User: I'm starting from two sequences.
Target, the Ricin B lectin domain-containing protein from Suillus: MSIDGVLVNVRDPDFVLGTHRDGVHTKVEGQAFNQTDNQRWTSKYKYVKETDTHLWSVQNKDTGDYLSWNSSKQVIMSDTEHWWKLVFVGGNVVFQIPHDPKDDQSIYTLELEDNESVTLKDQQEPPIKRQLWMIENK
Starting binder, a nanobody: QVQLQESGGGLVQPGGSLRLSCAASGSSLSIGLAGWYRQAPGKQREPVAISINPGLTDYAEPVKGRFTISRDNAQNKVYLQMNSLKPEDTAVYYCWLVRAYSTKTSWGQGTQVTVSS

In silico complex, binder last:
Amino acid sequence: MSIDGVLVNVRDPDFVLGTHRDGVHTKVEGQAFNQTDNQRWTSKYKYVKETDTHLWSVQNKDTGDYLSWNSSKQVIMSDTEHWWKLVFVGGNVVFQIPHDPKDDQSIYTLELEDNESVTLKDQQEPPIKRQLWMIENK
Amino acid sequence: QVQLQESGGGLVQPGGSLRLSCAASGSSLSIGLAGWYRQAPGKQREPVAISINPGLTDYAEPVKGRFTISRDNAQNKVYLQMNSLKPEDTAVYYCWLVRAYSTKTSWGQGTQVTVSS
């Protein structure tokens, strides 16, 4: 099962999640929407019964790489599937890296910054608009 | 607490149709994520359909083009329209959902669907 769409930031709805080639590296960032494949994402879904966790991979249509993070909690693109925990609020979603609520002290979520970079930040309660995304088929 | 009640299961001939309904109840209920799983005897439970919101849905390959998930957020109902049914679709069908702002999955008790001549 997969989802095909554009990831629109709720605080700044002219901006979507997209990739940018910088030499040999691919960056991920917020971008003004321009209907290109580097701004389009597909996903796979799985449910892990043991942890009661619904997980999604997030694959860029242009590069074939996956939205991911490294050990320093930076948002990166990877050729290896990384599985995100999504918390859904009507038409909006929070992208969390997987965590154990019993063990983890912080919930890290995808956030659009004022300078259009995307980062992992401590999720606010309730999530602030920079941490909320819409999945749109446009 | 969210309680889910499935209905609409039963015995149907191959090529037939069934519509499953899932009524959700609970205080302050707002559906975030909803879907259907099925489990045939002796087989692993498998996903069937998922609804992210009313306009964004996805399906397992064996049911694409034949099954349609829908929901009515105002009435807190989730549906599965099953067309062109095959004997391979015989299973217990489970409704599930996750409330808005929640990560905990609520499951129904299941409804039996039997496709047999």
Where do they meet?

Advisor: Everything here, poses and binding effects alike, is a structure model's reasonable guess; none of it is a laboratory measurement. Residues are numbered sequentially along each chain, so the nanobody numbers don't follow an antibody scheme.

The target's site is mostly strand residues: S2, I3 and D4 near the start, then Y45, Y47, D52, H54 and W56, then K85 to V89, with V93, M134 and I135. Loop residues M1, G90, G91 and N137 lie at its edges. Much of this surface is greasy or aromatic, with polar spots at D52 and H54.

On the binder, L33 in CDR1 sits against target H54, W56 and F88. In CDR2, I50 touches M1, Y45 and W56, I52 touches I3, W56 and F88, and L56 touches I3 and I135. D58, at the end of that loop, reaches M1 and S2. In CDR3, W96 lies on H54, Y101 pairs backbone to backbone with F88, T103 rests on K85, and T105 hydrogen-bonds to D52 and H54. Framework residues Y37 and W107 touch Y47, and P47 touches M1.

User: Take the mutant G32->Y + I52->P. One mutation adds an aromatic ring in CDR1, the other puts a proline in CDR2. What happens?

Advisor: Predicted binding is far weaker, so the parent sequence stays as it is. Y32 does settle on target F88, which G32 only grazes. But P52 keeps just F88, where I52 also touches I3 and W56, and the whole pose shifts. L33 loses F88 and L56 loses I135. A likely reason is that proline is too small and rigid to replace isoleucine here, though the two mutations aren't separated.

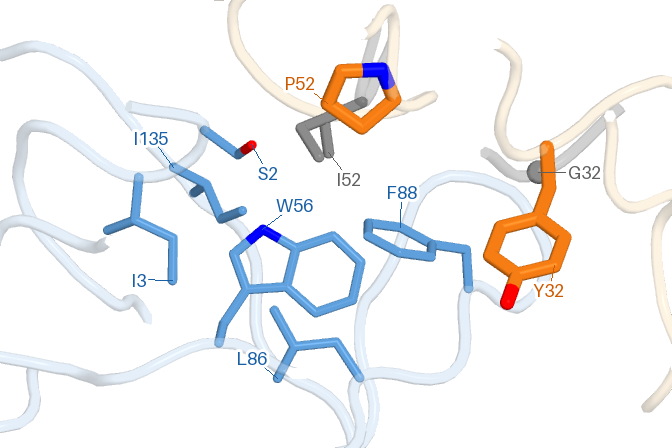
G32->Y and I52->P, with the old side chains in gray, the new ones in orange and target residues including I3, W56, F88 and I135 in blue. In every panel, a dashed line is a polar contact in that particular model; some don't hold up in repeat predictions, and the text doesn't count them.

User: Back to the starting sequence, then. What about D58->G + Y59->F, which removes a charge and a hydroxyl at the end of CDR2?

Advisor: Predicted binding is stronger, and this mutant becomes the parent sequence. That is surprising from the contacts at the two sites: D58 gives up its touch on target M1 and S2 and its hydrogen bond to the S2 backbone, while residue 59 only grazes M1 before and after. Elsewhere, I52 now reaches I135, W96 reaches Y45 and V98 reaches H54. Perhaps shedding a charge beside M1 helps the loop settle, but the contacts don't prove it, and the pair can't be split.

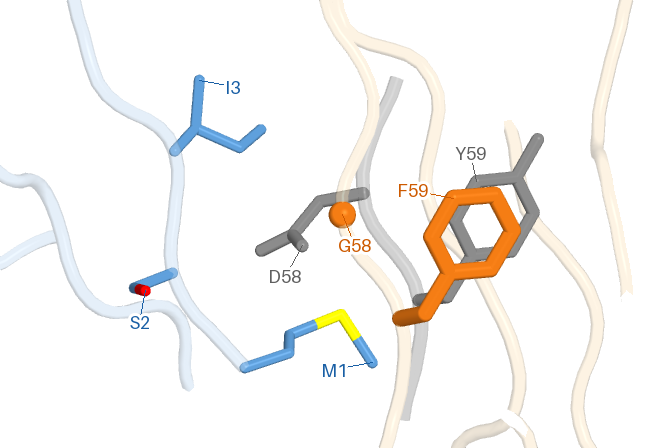
D58->G and Y59->F near target residues M1, S2 and I3.

User: From this new parent, try G32->D + L33->P in CDR1.

Advisor: That costs a lot: predicted binding is far weaker, and the parent sequence is unchanged. D32 finds no lasting partner on the target. P33 still touches F88 but lets go of H54 and W56, which L33 covers. Y37 and P47 pick up Y45, yet W96 loses it and I52 loses I135. The smaller proline probably fills the space between H54, W56 and F88 less well, with the new charge as a possible second problem.

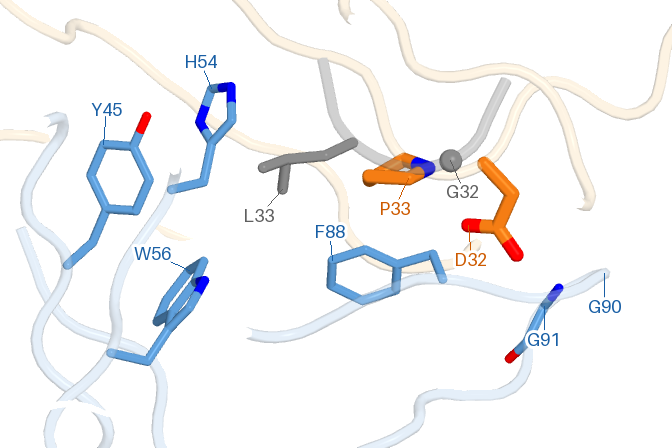
G32->D and L33->P near target residues H54, W56 and F88.

User: What if both N53 and T105 become acidic, as N53->D + T105->D?

Advisor: Predicted binding is far weaker, to the point that the model can't place this mutant reliably, so there are no new contacts to read. The parent sequence stays. In the parent, N53 only grazes I135, while T105 hydrogen-bonds to D52 through its backbone and to D52 and H54 through its side chain. An aspartate at 105 would face the target's own D52, and two negative charges repel, which is a plausible cause. N53->D may contribute too.

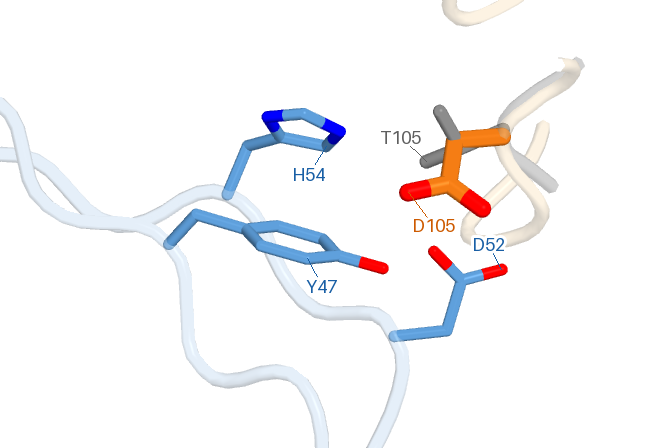
T105->D laid onto the parent's pose, near target residues Y47, D52 and H54.

User: Next, G32->H + L56->V: a larger polar residue in CDR1, and a slightly shorter greasy one in CDR2.

Advisor: Here predicted binding is weaker, and the parent sequence holds. H32 actually gains contacts, touching F88 and G90 and hydrogen-bonding to the G91 backbone. V56 keeps I135 and meets E136, but no longer reaches I3. T103 also loses K85. Valine's shorter side chain may explain the lost reach to I3; whether that outweighs anything H32 does can't be told from this pair.

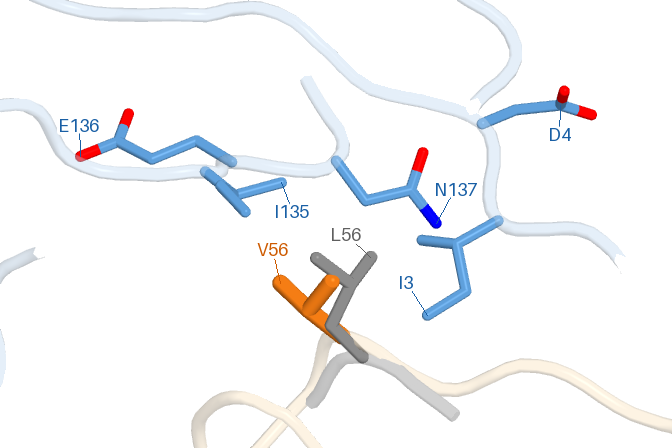
L56->V near target residues I3, I135 and E136.

User: And L33->H + Y101->V?

Advisor: This pair leaves predicted binding far weaker, so it isn't carried forward. H33 keeps only F88 of L33's three partners. Y101 matters as well: in the parent it pairs with the F88 backbone and lies on V89, whereas V101 has no steady contact at all. Losing a large aromatic side chain beside V89 probably hurts, but both positions lose contacts and neither can take all the blame.

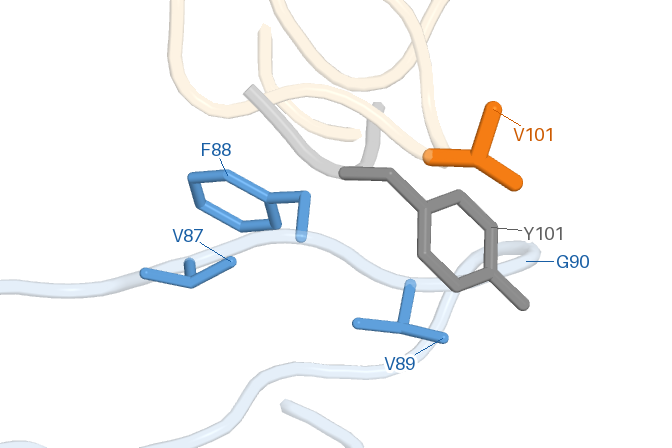
Y101->V near target residues F88, V89 and G90.

User: Let's isolate position 33 with L33->Y alone.

Advisor: Predicted binding is weaker, and the parent sequence remains. On contacts alone you'd expect the opposite. Y33 keeps H54, W56 and F88, adds L86, and hydrogen-bonds to W56 and to the L86 backbone; Y101 gains G90 as well. One possibility is that the bulkier, more polar tyrosine pays a cost in this greasy spot that a contact list doesn't show. It's a useful warning that more contacts need not mean a better predicted binder.

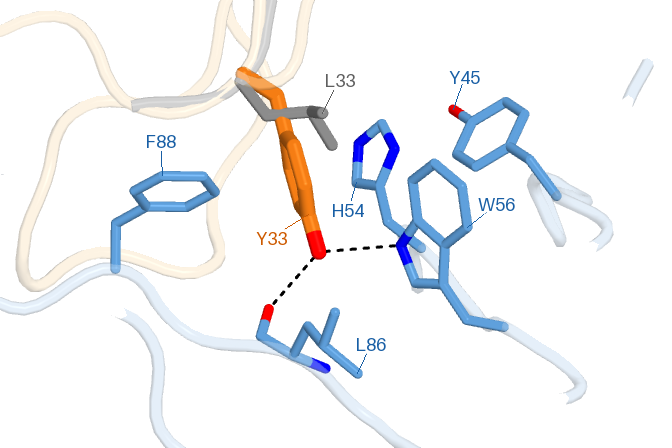
L33->Y near target residues H54, W56, L86 and F88.

User: Does an aromatic ring without the hydroxyl do better? Say L33->F + T103->N.

Advisor: It's again weaker in predicted binding, with no change to the parent sequence. F33 touches W56, L86 and F88 but loses H54. N103 trades K85 for V87, and I50 gains I3. Phenylalanine's size may fit poorly where leucine sits, but T103->N could share the responsibility.

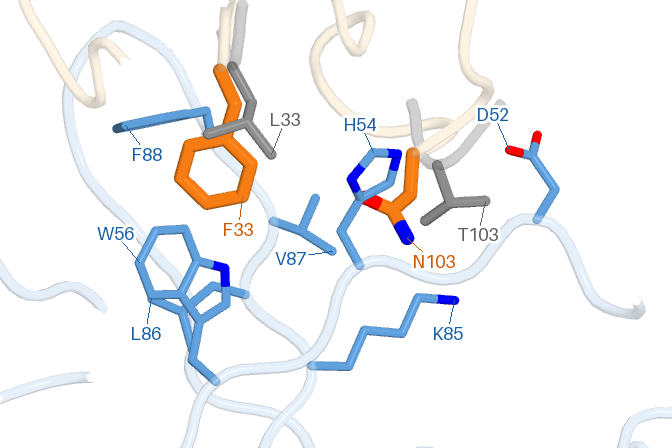
L33->F and T103->N near target residues H54, W56, K85 and V87.

User: Then keep L33 and pair the same T103->N with G32->P.

Advisor: Predicted binding is about the same, so the parent sequence is kept. P32 touches F88. N103 touches V87 and F88 and hydrogen-bonds to the F88 backbone, though K85 is lost. I50 gains I3, L56 gains N137 and A100 gains G90, while I52 gives up F88 and I135. Gains and losses seem to offset each other. Since T103->N is tolerated here, L33->F looks the likelier culprit in the previous mutant, though that isn't settled.

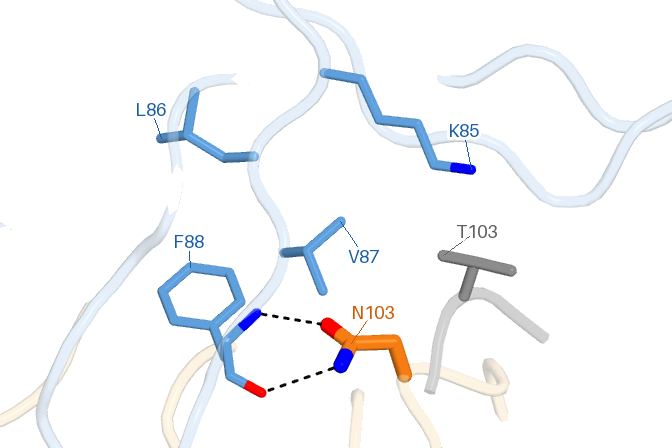
T103->N near target residues K85, V87 and F88.

User: Now I50->R + Y101->M, a positive charge in CDR2 and a flexible greasy residue in CDR3.

Advisor: Predicted binding is far weaker, and once more the model has no dependable placement to offer. The parent sequence stays. I50 touches M1, Y45 and W56, and Y101 holds F88 and V89. A long charged arginine is a poor match for the mostly greasy surroundings of I50, which is the simplest explanation, but the loss of Y101 may add to it.

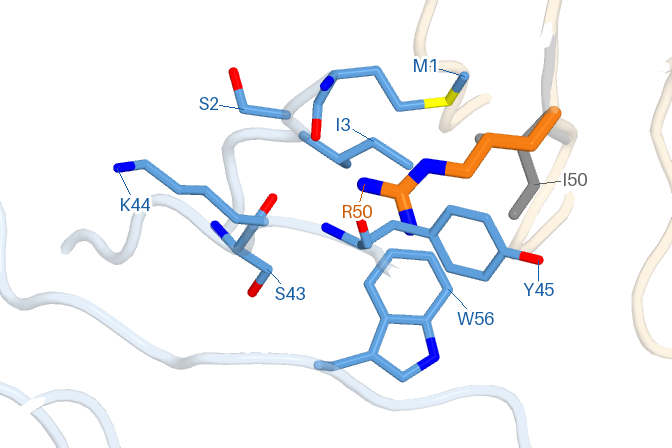
I50->R laid onto the parent's pose, near target residues M1, Y45 and W56.

User: L56->V comes up short. What about going larger with L56->F alone?

Advisor: Larger is weaker too in predicted binding, and the parent sequence stands. F56 keeps I3 and I135 and adds D4, while V98 loses H54. Perhaps the bulkier ring disturbs the fit, since its own contacts don't shrink.

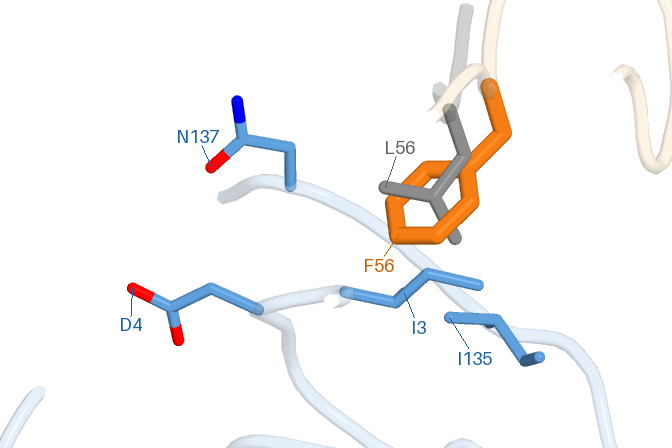
L56->F near target residues I3, D4 and I135.

User: Move to the CDR3 tip: A100->D alone.

Advisor: Predicted binding is stronger, and this is the new parent sequence. A100 merely grazes F88 and G90. D100 touches F88 and V89, and its side chain hydrogen-bonds to the G90 backbone. A polar side chain that can reach exposed backbone is a sensible reason for the gain.

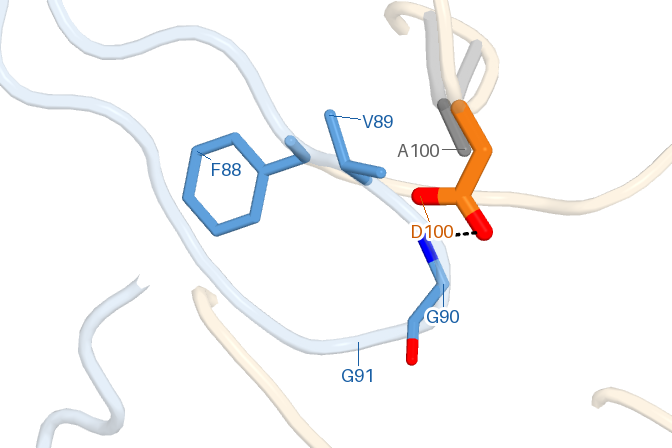
A100->D near target residues F88, V89 and G90.

User: With D100 in place, try I50->Y + S102->N.

Advisor: The result is far weaker predicted binding, so the parent sequence doesn't change. Y50 keeps M1, Y45 and W56 and even hydrogen-bonds to W56. N102, like S102, only grazes V87. The damage shows next door: I52 loses W56 and L56 loses I3. Tyrosine's extra bulk may push CDR2 out of place, although S102->N isn't ruled out.

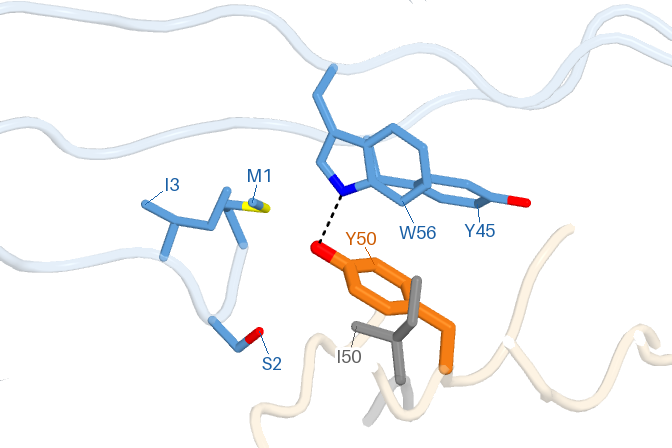
I50->Y near target residues M1, Y45 and W56.

User: L33->V + T103->V, two compact greasy residues?

Advisor: That mutant has weaker predicted binding, and the parent sequence is retained. V33 keeps F88 but loses H54 and W56. V103 touches K85 and V87 just as T103 does, and Y37 lets go of Y47. Valine is probably too short to cover what leucine covers at 33; the contacts show no clear fault at 103.

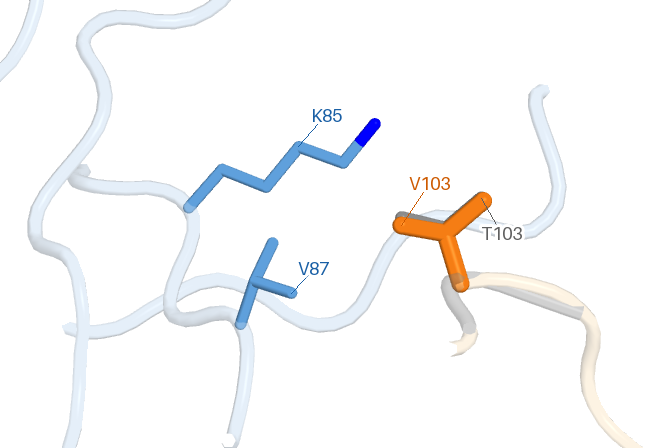
T103->V near target residues K85 and V87.

User: Is the charge at D100 essential? Test D100->N.

Advisor: Apparently not: predicted binding is about the same, and the parent sequence keeps D100. N100 touches F88 and V89 and hydrogen-bonds to the G90 backbone, exactly as D100 does. That suggests the hydrogen-bonding side chain matters more than its charge.

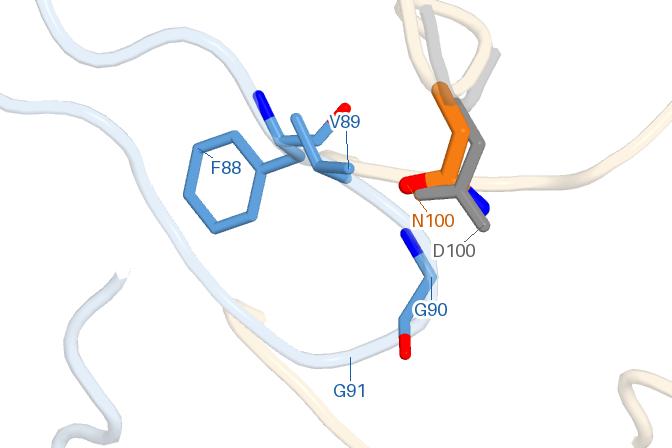
D100->N near target residues F88, V89 and G90.

User: Now I50->L + I52->F, reshaping the greasy part of CDR2.

Advisor: Predicted binding is stronger, and this mutant becomes the parent sequence. L50 keeps M1, Y45 and W56. F52 holds I3, W56, F88 and I135 and adds L86 and V93. Nearby, N53 now hydrogen-bonds to the I135 backbone, and D100 and Y101 both gain G90. The larger aromatic ring probably covers more of the greasy surface, though the share owed to I50->L is unknown.

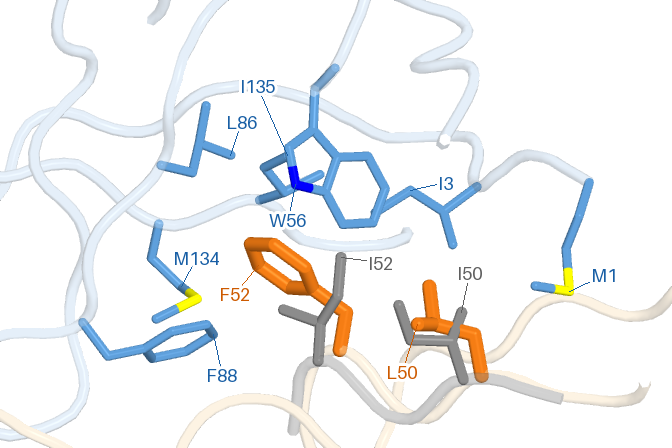
I50->L and I52->F near target residues M1, W56, L86, F88 and I135.

User: N53 has a hydrogen bond now. What does N53->L do?

Advisor: It makes predicted binding weaker, so N53 stays in the parent sequence. L53 only grazes F88, G91 and I135, and D100 loses its touch on G90. Leucine's side chain can't hydrogen-bond, which fits the loss.

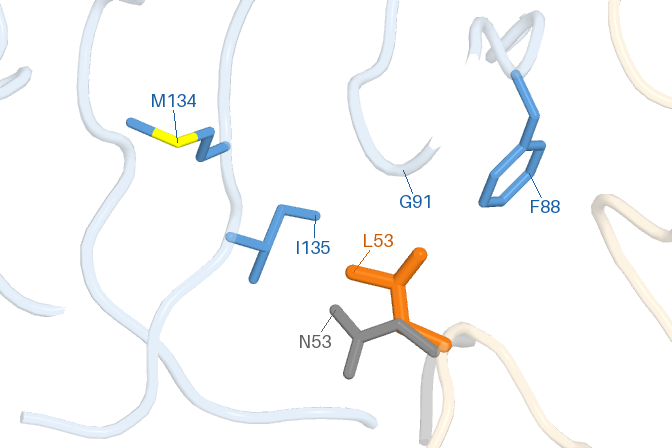
N53->L near target residues F88, G91 and I135.

User: Last one: W96->Y.

Advisor: Predicted binding is weaker, and the parent sequence stands. Y96 still touches H54 and hydrogen-bonds to Y45, where W96 packs against both. Around it, L33 loses W56, F52 loses V93 and D100 loses a hydrogen bond to the V89 backbone. Tryptophan's larger surface probably supports its neighbours better.

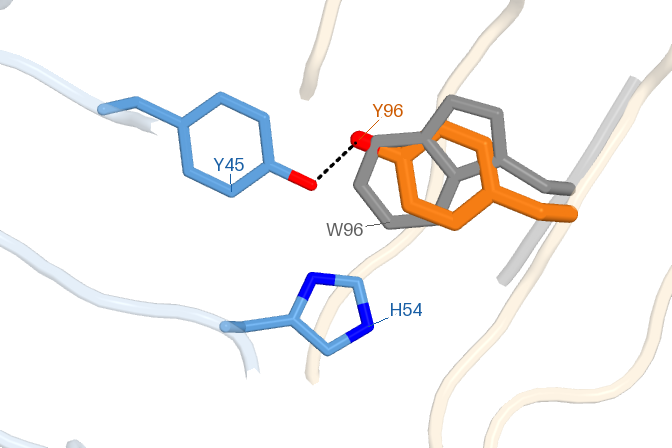
W96->Y near target residues Y45 and H54.

User: So which sequence comes out on top, and what does this target want?

Advisor: The best is the parent carrying D58->G, Y59->F, A100->D, I50->L and I52->F, and its predicted binding is far stronger than the starting design's.
Final binder: QVQLQESGGGLVQPGGSLRLSCAASGSSLSIGLAGWYRQAPGKQREPVALSFNPGLTGFAEPVKGRFTISRDNAQNKVYLQMNSLKPEDTAVYYCWLVRDYSTKTSWGQGTQVTVSS

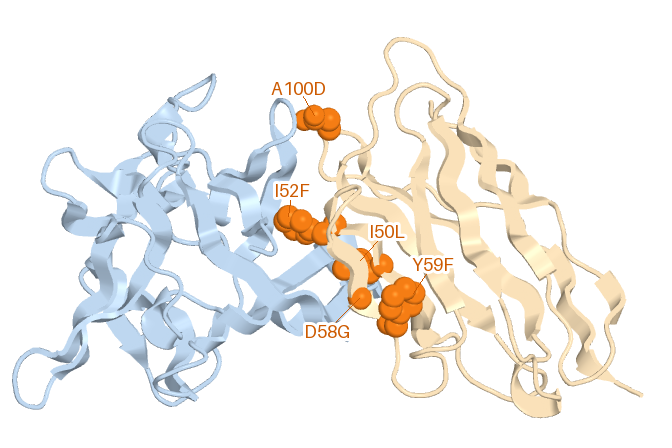
The whole final complex, with the target in pale blue, the binder in pale orange and the side chains that differ from the start as orange spheres.

The predictions favor a greasy centre. Keep leucine at 33: the tyrosine swap alone is weaker, and proline, histidine, phenylalanine and valine all lose in pairs. At 50, use a mid-sized greasy residue facing M1, Y45 and W56; the mutants with arginine or tyrosine there do far worse. At 52, a large aromatic residue suits I3, W56, L86, F88 and I135, while the mutant with proline fails. Leucine at 56 does better than phenylalanine, and probably better than valine.

Around that centre, polar groups should meet the target's backbone: N53 at I135, and D100, or equally asparagine, at G90. Keep W96 against Y45 and H54. Y101 beside F88 and V89 and T105 at D52 and H54 look worth keeping, though their replacements are only tried in pairs. Position 103 seems more forgiving. Position 32 never yields a gain, but it is never tested alone.

Avoid adding acid near D52, placing charge among the greasy residues, or judging a mutation by its number of contacts. Glycine at 58 with phenylalanine at 59 is favored as a pair, for reasons the contacts leave open.